An arginine on a strand near the N-terminus stands out in this site on the Brevundimonas toxin ParE4, with leucines on either side and a helix of acidic and greasy residues nearby. Its would-be partner is an 83-residue minibinder.

Target sequence: MTRLRLSEDAEADLRLIFWQGLEMFGARQTETYISGLEDQLQQLLLFPDTGRLHTDIQPPVRVQPYGAHVIIYEHIDDIVAVLRIRSAREDWTASPLGSDWP

Starting binder: MKEEKLEKYREKIKEAIEKMGEEPVLIVLDDGLVVRIRKKGKYYFITLKLEDGEYLIFPVYNPDNDELVDIIIKIIDEEVFEQ

The structures here are models, so every effect on binding is a prediction. The binder's fourth strand pairs with the target strand carrying that arginine, R5, while its second and third strands face the target helix around Q42. Each variant mutates the reference, the best binder so far.

## E54D and I57T

Problem: What happens when the fourth strand takes E54D and I57T together?

Solution: Computed binding goes down sharply, and no reliable pose emerges. In the reference, E54 forms a salt bridge with target R5, while I57 hydrogen-bonds backbone to backbone with target L4 and packs against L4 and L45. Aspartate shortens the reach and threonine brings polarity to a greasy spot; either could be responsible.

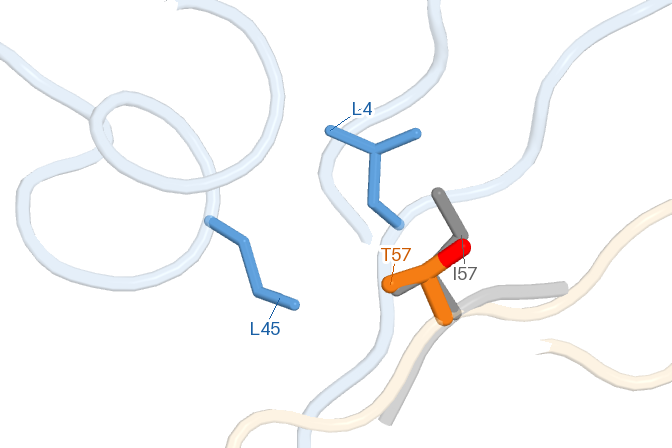
I57T is shown by target L4 and L45, with the variant overlaid on the earlier pose, the old side chain gray, the new orange and target residues blue. Throughout, dashed lines are the polar contacts of just the one model drawn; the description keeps to bonds found in a majority of the models.

## E54I

Problem: How does E54I fare alone?

Solution: The variant is expected to be a weaker binder, and its placement is uncertain. Isoleucine cannot form the salt bridge with target R5, which this reference may depend on.

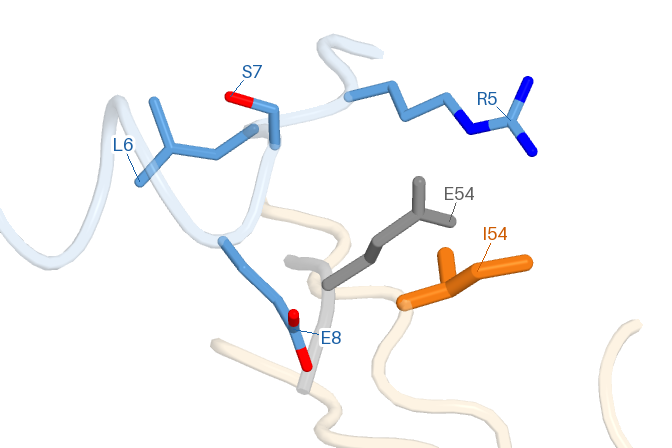
E54I is shown with target R5, L6, S7 and E8.

## K40N and I75F

Problem: What comes of K40N in the second strand plus I75F in the second helix?

Solution: Computed binding falls steeply, leaving no trustworthy pose. Asparagine lacks the charge that pairs K40 with target D39, and phenylalanine adds bulk where I75 touches target M1. Their effects cannot be separated.

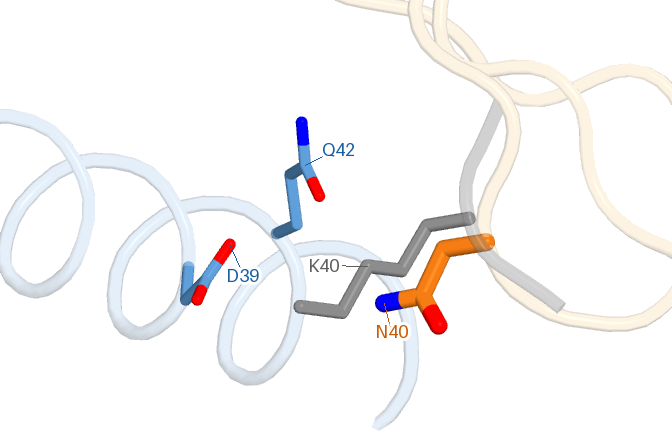
K40N appears beside target D39 and Q42.

## Y43R and E54I

Problem: Suppose Y43R, in the third strand, accompanies E54I. What follows?

Solution: A much weaker binder is expected, with no settled pose. The ring of Y43, which rests on target L46, gives way to a flexible, charged side chain. E54I alone costs less, suggesting that Y43R adds to the damage.

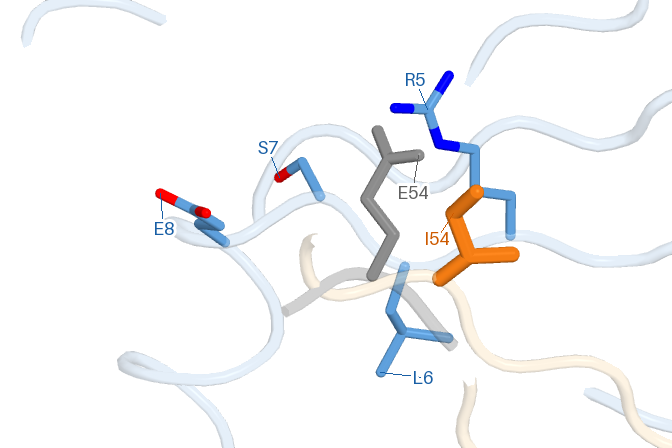
E54I is drawn near target R5, L6, S7 and E8.

## I75V

Problem: What does trimming a helix residue with I75V do?

Solution: Computed binding holds about level. V75 touches target R3 instead of M1. Binder E78 and E79 gain salt bridges with target R3 and R5 respectively, while E54 stops packing against R5. These trades seem to cancel, and I75 stays.

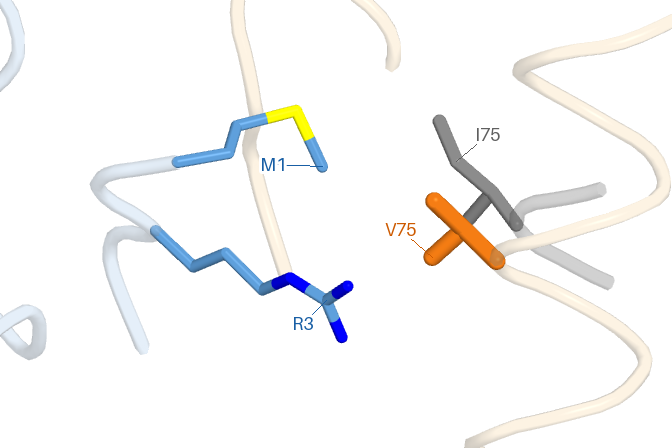
I75V is shown with target M1 and R3.

## Y43W

Problem: How does a larger ring, Y43W, fare in the third strand?

Solution: Computed binding goes down a long way, and the complex cannot be modeled with confidence. Tryptophan is aromatic too, but its shape may not suit the place tyrosine occupies against target L46.

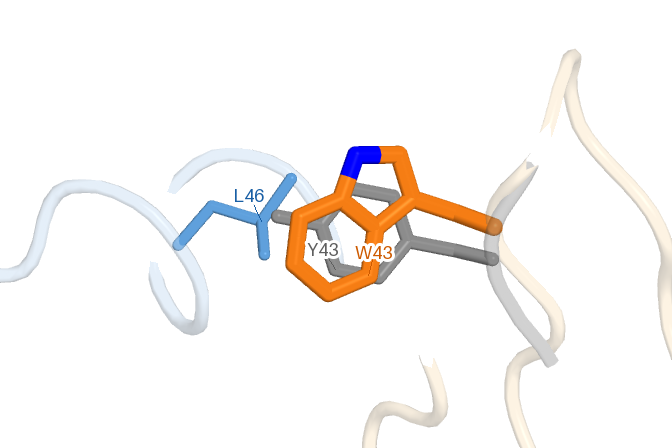
Y43W appears next to target L46.

## R36V

Problem: What is the effect of R36V in the second strand?

Solution: The variant is expected to bind about as well as the reference. Valine makes no lasting target contact, so the salt bridge to target E38 goes, as do those from binder R38 to target E38 and D39. These pairings appear dispensable here, but without a gain R36 stays.

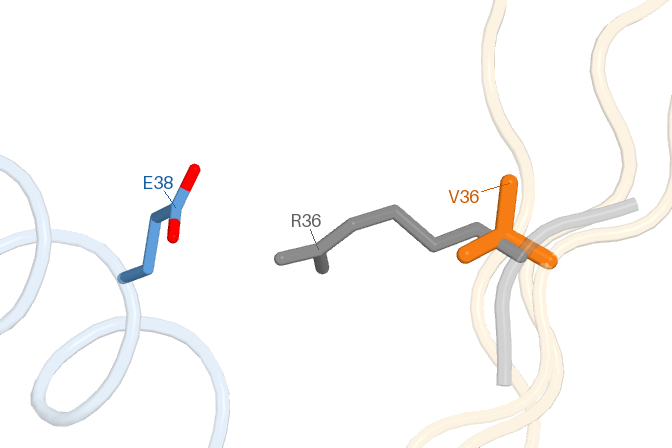
R36V is drawn with target E38.

## L56Y

Problem: Where does L56Y, in the fourth strand, take the design?

Solution: Computed binding is essentially unchanged. Leucine lies against target R5, and tyrosine reaches R3 as well. Binder K49 gains a salt bridge with target E11, while E54 loses its packing on R5. The extra contacts bring no net benefit, so L56 remains.

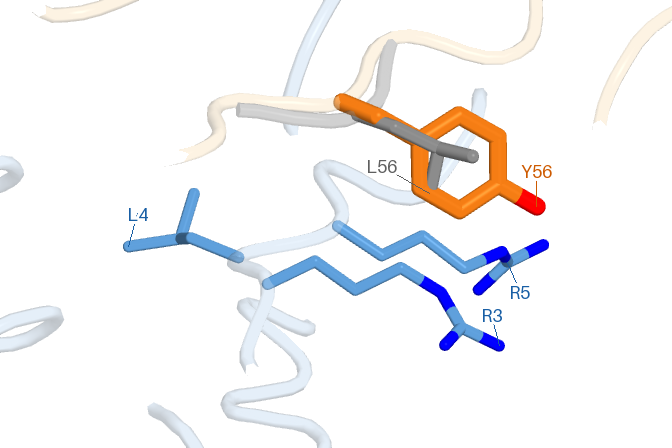
L56Y is shown by target R3, L4 and R5.

## L56G and F58L

Problem: What if the fourth strand carries both L56G and F58L?

Solution: This is expected to be a far weaker binder, and no dependable pose is found. Glycine removes the side chain lying on target R5 and tends to loosen strands, while leucine replaces the ring covering target M1 and R3. Either change, or both, may matter.

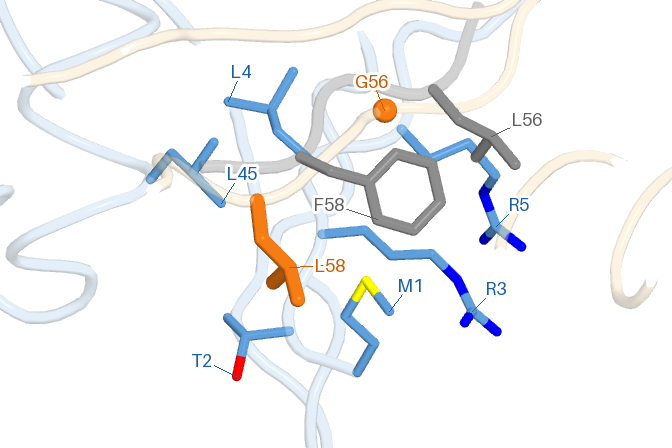
L56G and F58L, overlaid on the earlier pose, appear with target M1, T2, R3, L4, R5 and L45.

## I57M

Problem: How does the fourth strand respond to I57M?

Solution: Computed binding goes up sharply. Methionine keeps the backbone hydrogen bond to target L4 and the packing on L4 and L45, and it also reaches Q42. Its longer, flexible side chain probably fills the space between the target's strand and helix better. This variant becomes the reference.

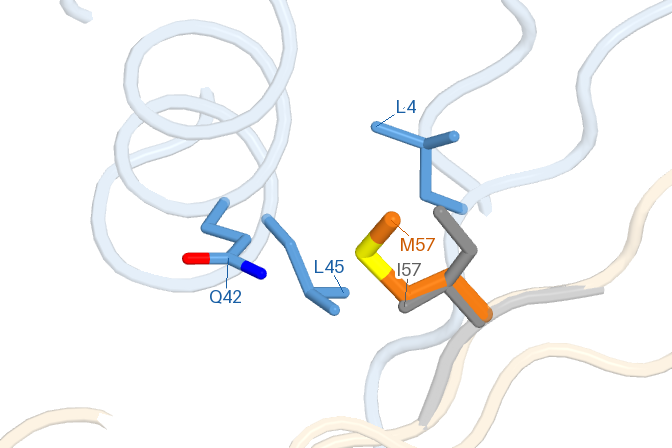
I57M is shown among target L4, Q42 and L45.

## F58H

Problem: With M57 in place, what does F58H do next door?

Solution: Computed binding drops heavily, and the pose becomes uncertain. Histidine is smaller and more polar than phenylalanine, so it probably makes a poorer partner for target M1 and the hydrocarbon stem of R3.

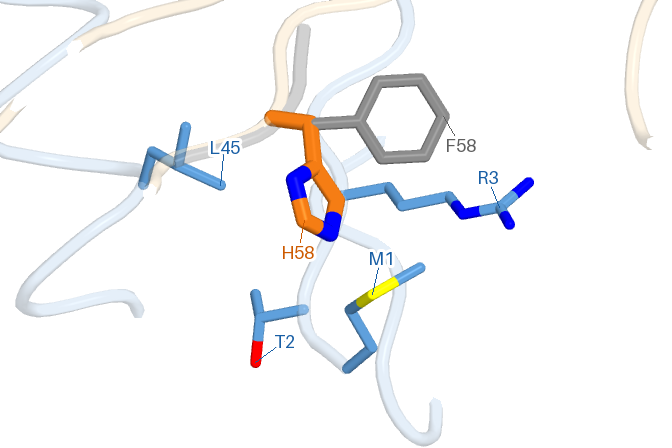
F58H appears with target M1, T2, R3 and L45.

## E54I with M57 present

Problem: What does E54I do on the current reference?

Solution: Computed binding barely moves. I54 has no persistent target contact, so the R5 salt bridge disappears, and binder Y55 also stops packing on target E11. The same mutation is costly in the starting design, so M57 may anchor the strand well enough to absorb the loss. E54 is retained.

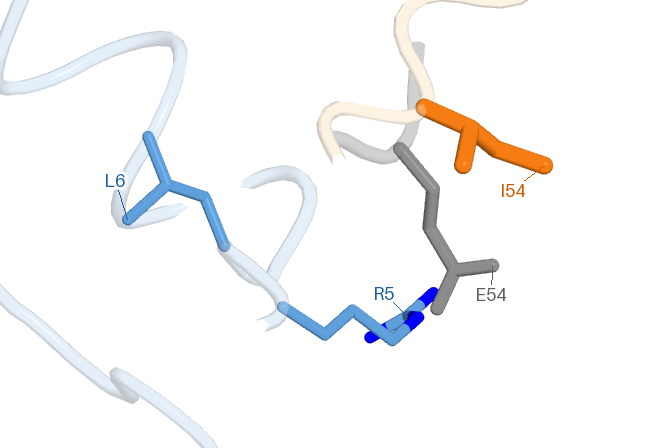
E54I is drawn beside target R5 and L6.

## K40R

Problem: What follows from swapping one positive residue for another with K40R?

Solution: The variant is expected to be a stronger binder. R40 keeps the salt bridge with target D39, and binder R38 gains a hydrogen bond to the backbone of target S35. Arginine's broader charged group may meet the aspartate more comfortably. The reference now carries I57M and K40R.

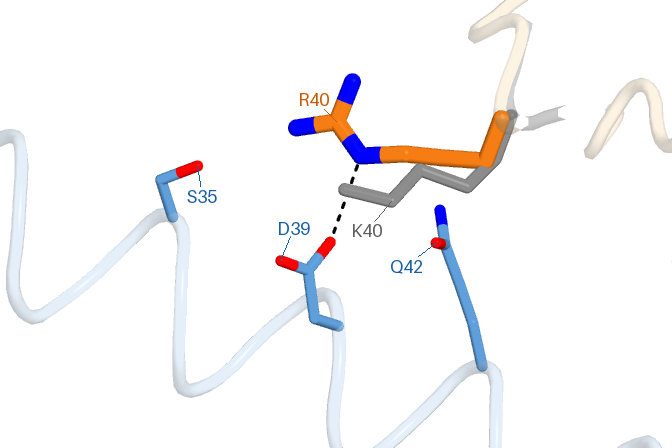
K40R is shown with target S35, D39 and Q42.

## Y43W with M57 and R40 present

Problem: How does Y43W fare in this background?

Solution: Computed binding goes down by a wide margin. W43 rests on target L46 just as tyrosine does, so the contacts do not explain the loss. Still, tryptophan is now disfavored in both backgrounds.

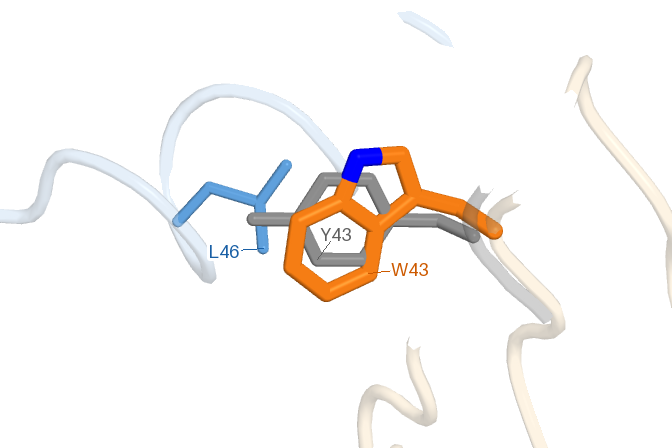
Y43W is drawn against target L46.

## R36D

Problem: What does reversing a charge with R36D do?

Solution: A weaker binder is expected. D36 loses the salt bridge to target E38 and finds no stable replacement. Binder R38 gives up its hydrogen bonds to target S35 and its packing on E38, although R40 gains contacts with target D39 and Q42. Since neutral valine is tolerated in the starting design, repulsion from the acidic helix is a plausible cause.

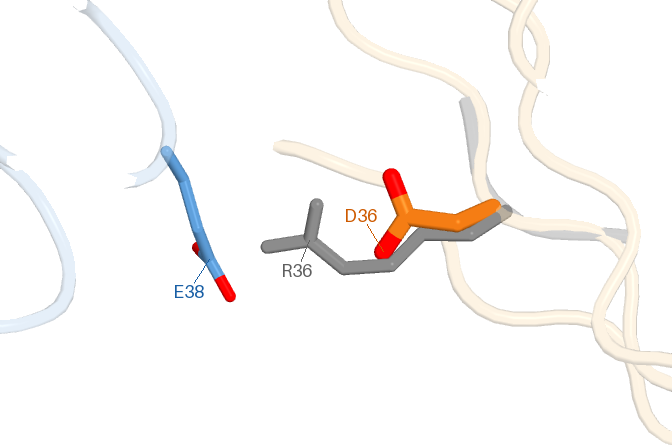
R36D appears near target E38.

## R38Q and Y55R

Problem: What happens with R38Q in the second strand and Y55R in the fourth?

Solution: Computed binding goes up. Q38 keeps the hydrogen bond to target Q42 but gives up arginine's other contacts, including salt bridges with target E38 and D39. R55 preserves tyrosine's backbone bond to target L6 and its packing on L6 and E11, and adds salt bridges with target E11 and E38. Binder E54 also now touches target S7. Positive charge may be better placed at 55, though neither mutation is tested alone. Both enter the reference.

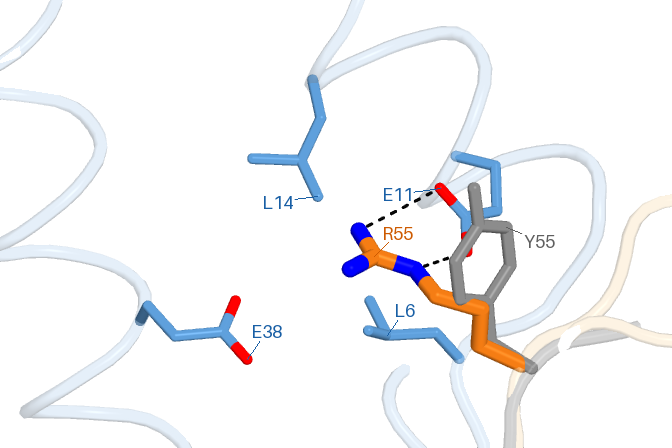
Y55R is shown with target L6, E11, L14 and E38.

## I46V

Problem: What does I46V change in the binder's third strand?

Solution: Computed binding stays about the same. Neither side chain makes a sustained target contact, and both suit a strand. The reference keeps I46.

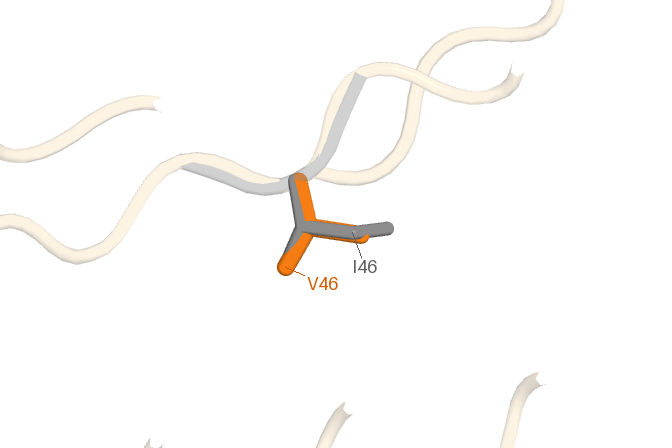
I46V is shown with no target residue close enough to draw.

## What the target wants

The best design carries R38Q, K40R, Y55R and I57M. It has a confidently modeled interface and is expected to be a much stronger binder than the start.

Final binder: MKEEKLEKYREKIKEAIEKMGEEPVLIVLDDGLVVRIQKRGKYYFITLKLEDGERLMFPVYNPDNDELVDIIIKIIDEEVFEQ

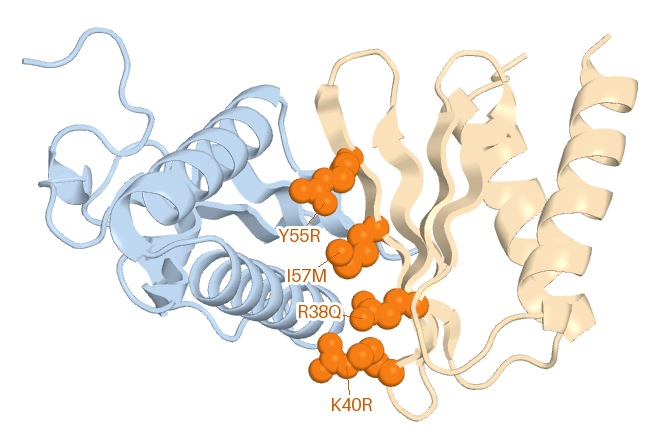
The final complex is shown with the target pale blue, the binder pale orange and the mutated side chains as orange spheres.

The predictions favor a binder strand whose backbone pairs with target L4 and L6. Methionine at binder position 57, reaching target Q42 and L45, gives the largest gain. Beside it, they favor phenylalanine at 58 over target M1 and R3, and leucine or tyrosine at 56 against R5. Binder Y43 rests on target L46, while F45 and P59, both untested, cover L45 and L46.

Around this core, the models prefer arginine at 40 for target D39, and arginine at 55 for target E11 and E38 together with glutamine at 38 for Q42. Binder E54 complements target R5 but seems optional once M57 is present. Valine is tolerated at 36, 46 and 75.

The predictions argue against tryptophan at 43, histidine at 58 and aspartate at 36. Arginine at 43, asparagine at 40, aspartate at 54, glycine at 56, threonine at 57, leucine at 58 and phenylalanine at 75 also warrant caution, though each is seen only alongside another mutation.